Side-chain substitutions in a minibinder against LptA

The binder covers a pair of exposed β-strand edges near the C-terminal end of its target, along with the hydrophobic side chains between them and a rim of charged and polar residues. The target is the lipopolysaccharide export protein LptA from Halomonadaceae. All structures here are predictions, and effects on binding are judged from those computed interfaces, not from measurements.

Target sequence: MKALIYTALAAACLVPLYATADNHQQQPVEVEADQLDLDQRAGTAVYTGDVEVRQGDMLIKGDEVEIQRNDEGELSRAIALGERAYLRQQPEDQEDPMEGWGRKVIYHVAERRVELIDQAEIIQQGDRFTGGRLEYFIDRDVVQARSDVENQEPQRIRMTLQPEE

Starting binder: MKIEVEPYVDEDGRHKATAELSGRRFVLELQDDGSVELYIDDADGSDEVRLSLAEARAAVKAFRAQL

The binder has 67 residues, so every residue numbered above 100 belongs to the target. In the starting model, V36 and L38 of binder strand 4 pair with the backbone of target L161 and M159, while V49 and L51 of strand 5 pair with A145 and V143. The binder's helix lies alongside, reaching F129, D127 and L161. Each round makes one substitution in the current lead, initially the starting design.

Round 1 tries E37M, which the calculation strongly disfavors. E37, on strand 4, lies against target R158 and forms a salt bridge with it. Methionine offers similar length without the charge, and the variant cannot be placed reliably on the target, suggesting that the charge pair matters.

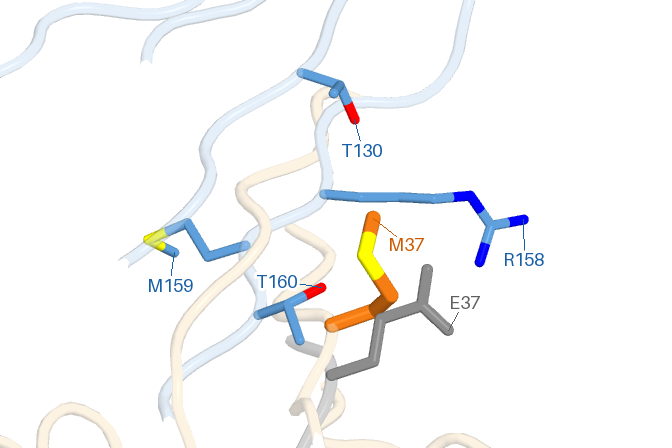
E37M laid onto the earlier pose, with the old side chain gray, the new one orange, and target T130, R158, M159 and T160 blue. Throughout, dashed lines are the polar contacts of just the one model drawn; the text follows the consensus of the predictions, so the two can differ.

In round 2, E48R comes out behind in the prediction. On strand 5, E48 hydrogen-bonds to target Q144 and rests against R146. An arginine would bring positive charge beside R146, a plausible source of repulsion, although the variant's pose is too uncertain to show it.

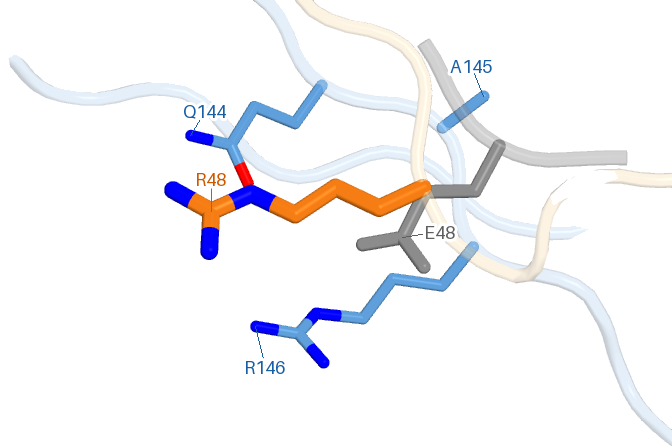
E48R with target Q144, A145 and R146.

V60I, in round 3, is predicted to be damaging. V60 sits on the helix against target L161. Isoleucine adds only a methyl group, yet no dependable complex emerges. The spot may have little spare room, but the contacts do not settle the cause.

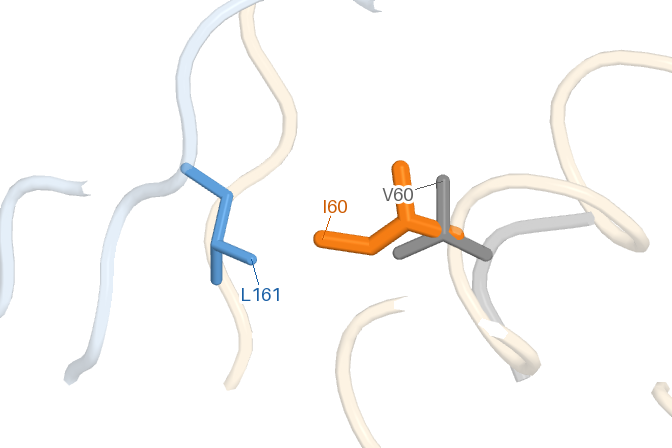
V60I beside target L161.

Round 4 makes R57D, and it comes out far behind in the prediction. R57 reaches from the helix to form a salt bridge with target D127 while leaning on L161. Aspartate is probably too short for that packing and would face D127 with a like charge. The model finds no convincing placement for this binder.

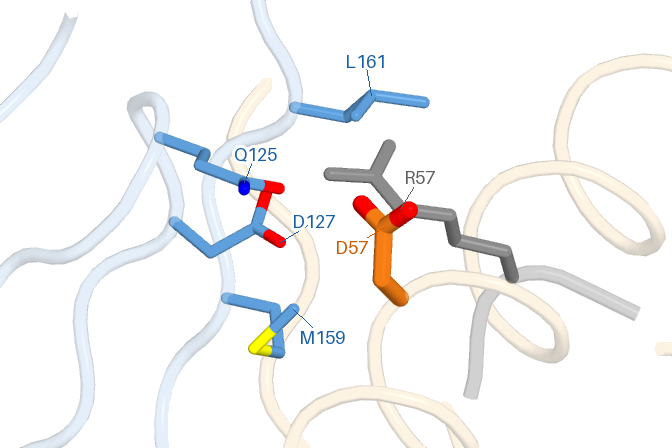
R57D with target Q125, D127, M159 and L161.

Round 5 makes K61R, and the calculation strongly favors it. The lysine, on the helix, has no persistent contact with the target, whereas arginine lies against E164 and forms a salt bridge with it. Its slightly longer reach and broad guanidinium group may make that carboxylate easier to engage. Elsewhere, S46 gains a backbone hydrogen bond to S147, and target D141 now pairs with the backbone of L53 and forms a salt bridge with R57, so the benefit may be spread across the interface. This variant becomes the current lead.

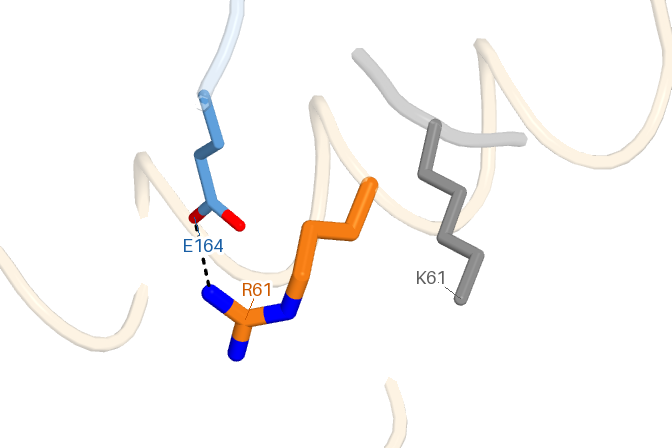
K61R beside target E164.

G45D, in round 6, is disfavored by the calculation. G45 lies in the loop between strands 4 and 5, where its backbone hydrogen-bonds to target S147. Aspartate only grazes V149, and the binder shifts, with V36 pairing with M159 in place of L161. Glycine may allow a loop shape that keeps the strands in register, and a new salt bridge from D33 to R158 apparently does not compensate.

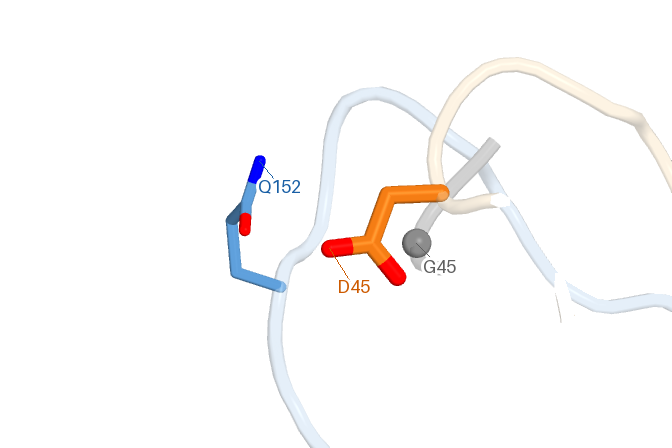
G45D with target Q152, the old binder laid onto the new pose.

Round 7 tests V36L, which is predicted to be very damaging. V36 meets target L161 through backbone hydrogen bonding, which leucine could in principle keep, yet the variant has no trustworthy pose. Losing a β-branched residue might weaken strand 4, but the contacts themselves offer no explanation.

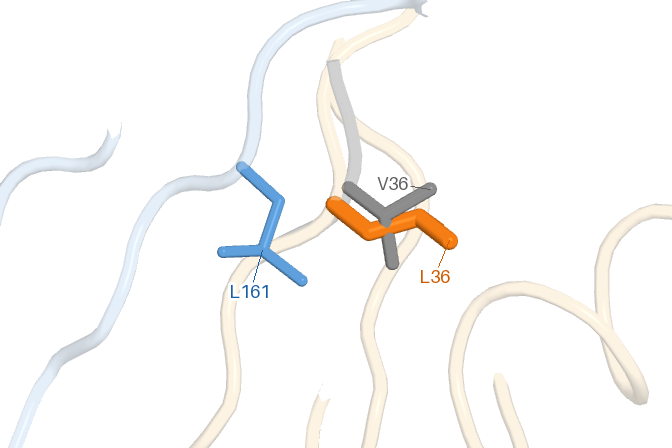
V36L beside target L161.

With Y39E in round 8, the design comes out far behind in the prediction. In the current lead, this strand 4 tyrosine only brushes target I157 and R158. Glutamate forms salt bridges with R156 and R158, which looks attractive, but hydrogen bonds from D47 to S147 and from E48 to Q144 are lost. Those losses, or glutamate's weaker preference for strands, may outweigh the new charge pairs.

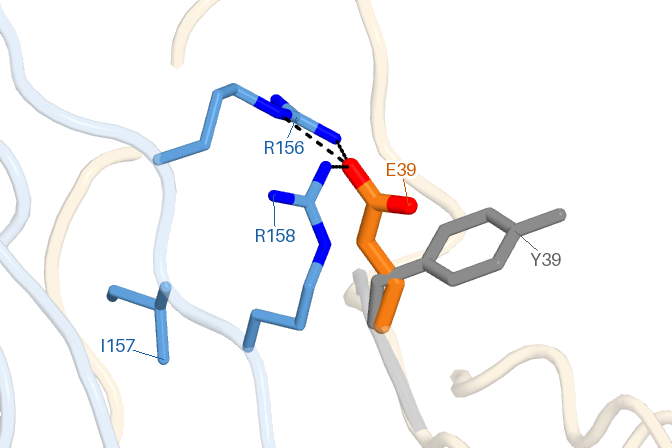
Y39E with target R156, I157 and R158.

Round 9 brings V49I, strongly disfavored by the calculation. Like valine, isoleucine pairs with the backbone of target A145 and touches I157. The differences lie elsewhere: I40 loses I157, F26 loses M159, and S46 loses its hydrogen bond to S147. The extra methyl group may crowd a space that several binder residues share.

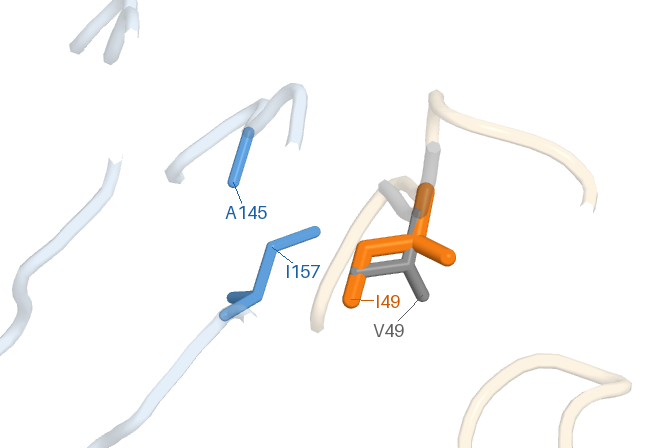
V49I with target A145 and I157.

In round 10, V36Y is predicted to be tolerated, about level with the current lead, which keeps its valine. Tyrosine preserves the backbone pairing with target L161, although S35 leaves Q162 and R57 loses its salt bridge to D141. Since tyrosine is large and not β-branched, neither bulk nor branching alone explains the leucine result. Valine and tyrosine both sit well in strands, which may be what counts here.

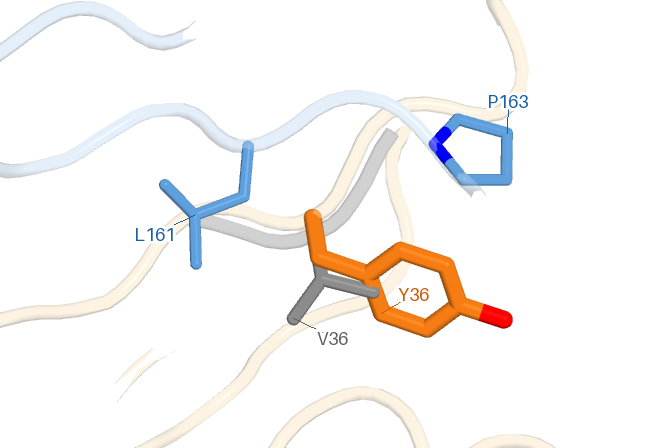
V36Y with target L161 and P163.

Round 11 reverses a charge with R50E, and the calculation strongly disfavors it. R50, on strand 5, rests on target V142 and Q144, close to the like charge of R140. Glutamate keeps that packing, forms a salt bridge with R140 and hydrogen-bonds to Q144. F26 loses M159, but other contacts appear, so the interface does not account for so large a setback.

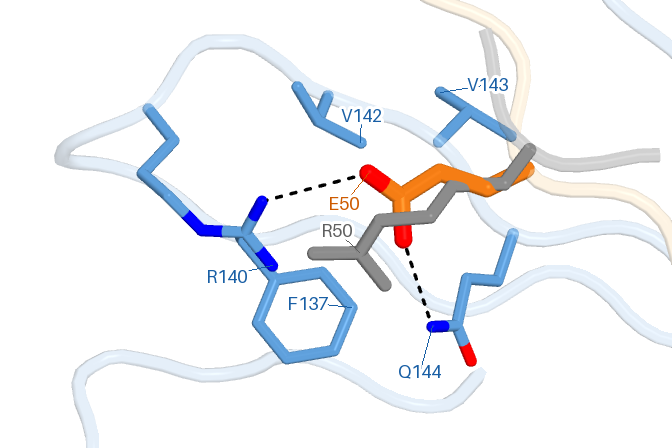
R50E with target F137, R140, V142, V143 and Q144.

S35R, in round 12, comes out behind in the prediction. The serine on strand 4 touches target Q162, while arginine spreads over T160, Q162 and P163, and R64 gains a hydrogen bond to the Q162 backbone. The salt bridge between R57 and D141 is lost, but V36Y loses it too without penalty, so the cause remains unclear.

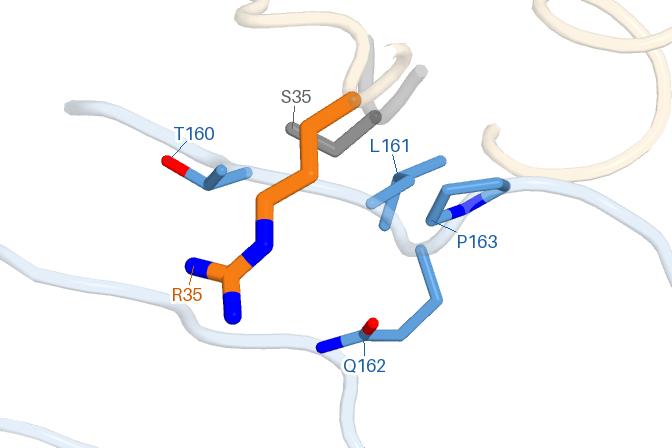
S35R with target T160, L161, Q162 and P163.

Round 13 tries R61Y, which is predicted to be highly damaging. Tyrosine gives up the arginine's packing and salt bridge with target E164 and makes only glancing contact with L161. F26 and I40 also come away from M159 and I157. With lysine and tyrosine both faring worse, the position seems to reward arginine's particular combination of charge and shape.

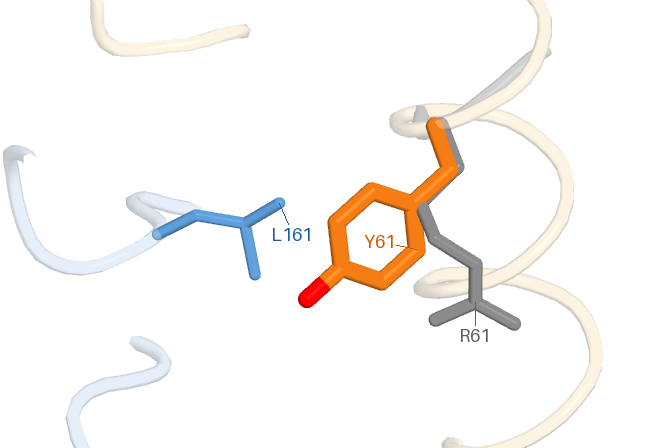
R61Y with target L161, the old binder laid onto the new pose.

In round 14, L53G comes out far behind in the prediction. L53, near the start of the helix, lies against target F129 and D141 and pairs with the D141 backbone. Glycine makes only a backbone pairing, now with V143, and F26 and I40 again lose their hydrophobic partners. Removing the side chain probably leaves a gap over F129 and may loosen the helix.

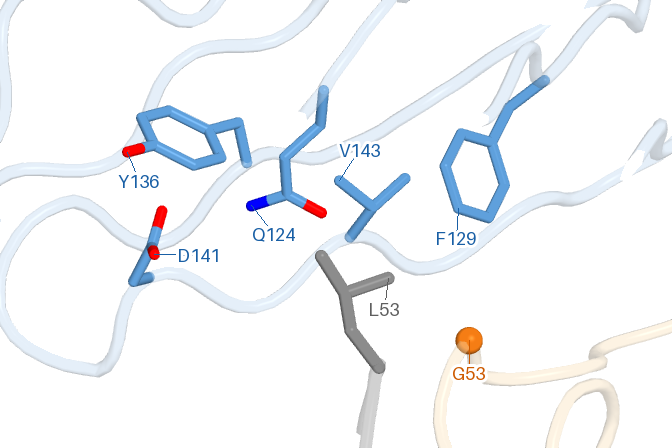
L53G with target Q124, F129, Y136, D141 and V143.

E37R, in round 15, is strongly disfavored by the calculation. The salt bridge with target R158 gives way to neighboring positive charges, and S46 loses its hydrogen bond to S147. Taken with E37M, this suggests that a long side chain is not enough opposite R158 and that the negative charge is what helps.

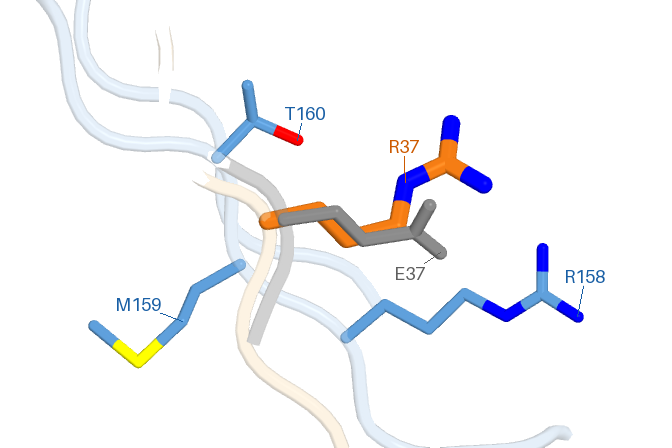
E37R with target R158, M159 and T160.

Round 16 tries L53F, which is predicted to be advantageous. Where leucine meets target F129 and D141, phenylalanine keeps F129 and extends to I122, Q124, D127 and M159. L51 also gains F129, and A56 gains M159. The ring seems to fill this largely hydrophobic patch more completely, consistent with the cost of glycine here. The gain comes despite the loss of the backbone pairing with D141, the F26 contact with M159, and the salt bridges from R57 to D141 and R61 to E164. The current lead now carries L53F and K61R.

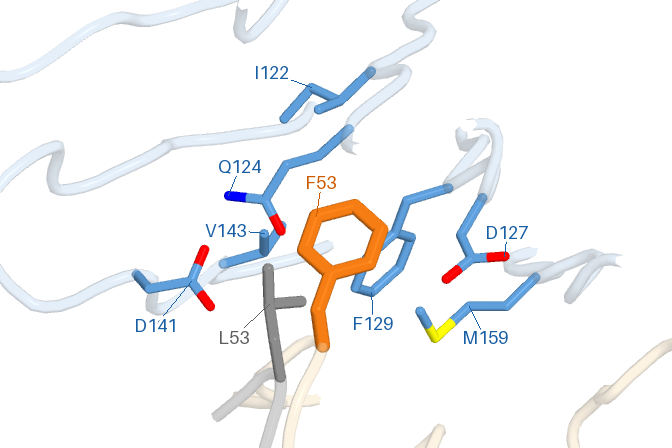
L53F with target I122, Q124, D127, F129, D141 and M159.

Round 17 makes F53P, and it comes out far behind in the prediction. Proline cannot span the patch from target I122 to M159 as the aromatic ring does, and it restricts the backbone and lacks an amide hydrogen. No reliable pose results, so these possible causes cannot be separated.

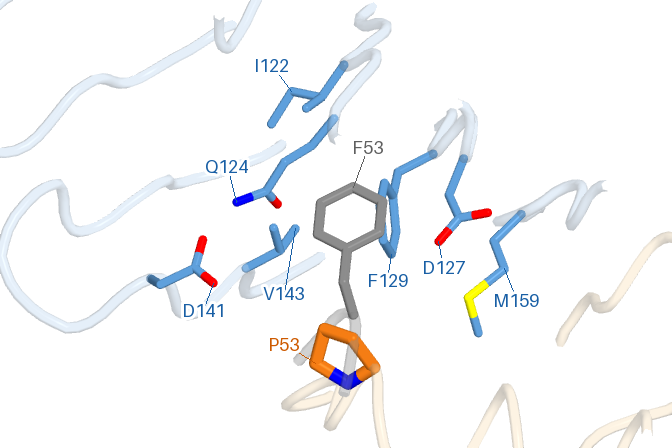
F53P with target I122, Q124, D127, F129, D141 and M159.

L51E, in round 18, is predicted to be severely damaging. L51 pairs with the backbone of target V143 and lays its side chain against F129 and M159. Glutamate holds no lasting contact with the target, and nearby F53 loses M159 while R57 loses a hydrogen bond to Q124. The likely reason is the cost of burying a carboxylate among nonpolar side chains.

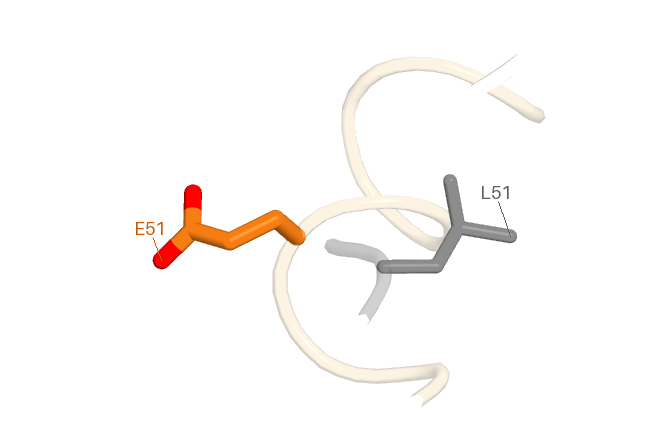
L51E with the old binder laid onto the new pose and no target residue near enough to draw.

Round 19 tests L38F, which the calculation strongly disfavors. L38 both pairs with the backbone of target M159 and rests against that residue. Phenylalanine still touches M159 but pairs with I157, while V36 moves from L161 to M159. Strand 4 has thus slipped by two residues along the target, perhaps because the ring does not fit in the original register.

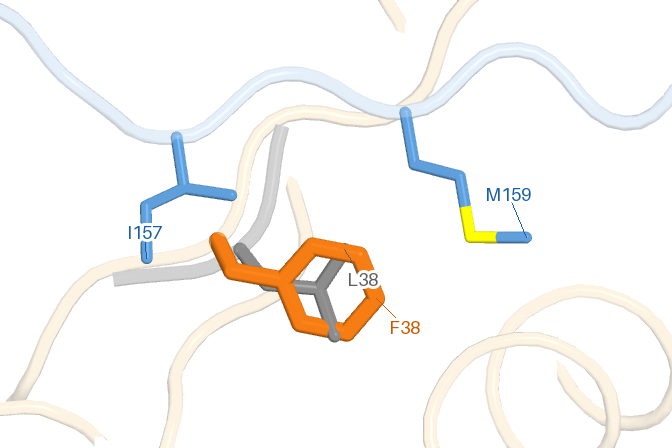
L38F with target I157 and M159, the old binder laid onto the new pose.

The best design overall is the round 16 variant, carrying K61R and L53F. It comes out far ahead of the starting binder in the prediction, and its interface is modelled with confidence.

Final binder: MKIEVEPYVDEDGRHKATAELSGRRFVLELQDDGSVELYIDDADGSDEVRLSFAEARAAVRAFRAQL

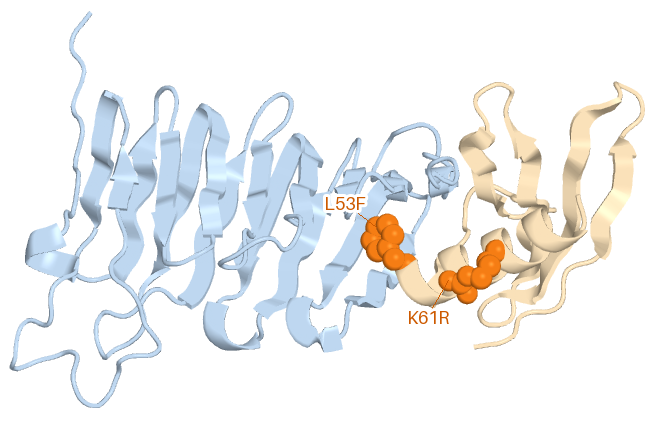
The final complex, with the target pale blue, the binder pale orange, and the side chains from L53F and K61R as orange spheres.

Against this surface of LptA, the predictions favor a binder that pairs with both strand edges in a particular register: V36 and L38 with target L161 and M159, and V49 and L51 with A145 and V143. They prefer leucine at 38 and 51, valine at 49 and 60, and glycine at 45 in the connecting loop. Position 36 accepts valine or tyrosine, though not leucine. Extra bulk pays at 53, where phenylalanine covers the patch around target I122, F129 and M159.

Around that core, the predictions favor glutamate at 37 facing R158, glutamate at 48 beside Q144 and R146, and arginine at 57 facing D127. Arginine at 61 brings the largest predicted gain, even though its salt bridge with E164 is absent from the final model. The calculation disfavors reversing the charges at 37, 48 or 57, putting an acid at 51, placing glycine or proline at 53, and enlarging 38, 49 or 60. It also prefers S35, Y39 and R50 to replacements that add contacts or salt bridges, so an inviting local interaction is not by itself a reason to expect tighter binding.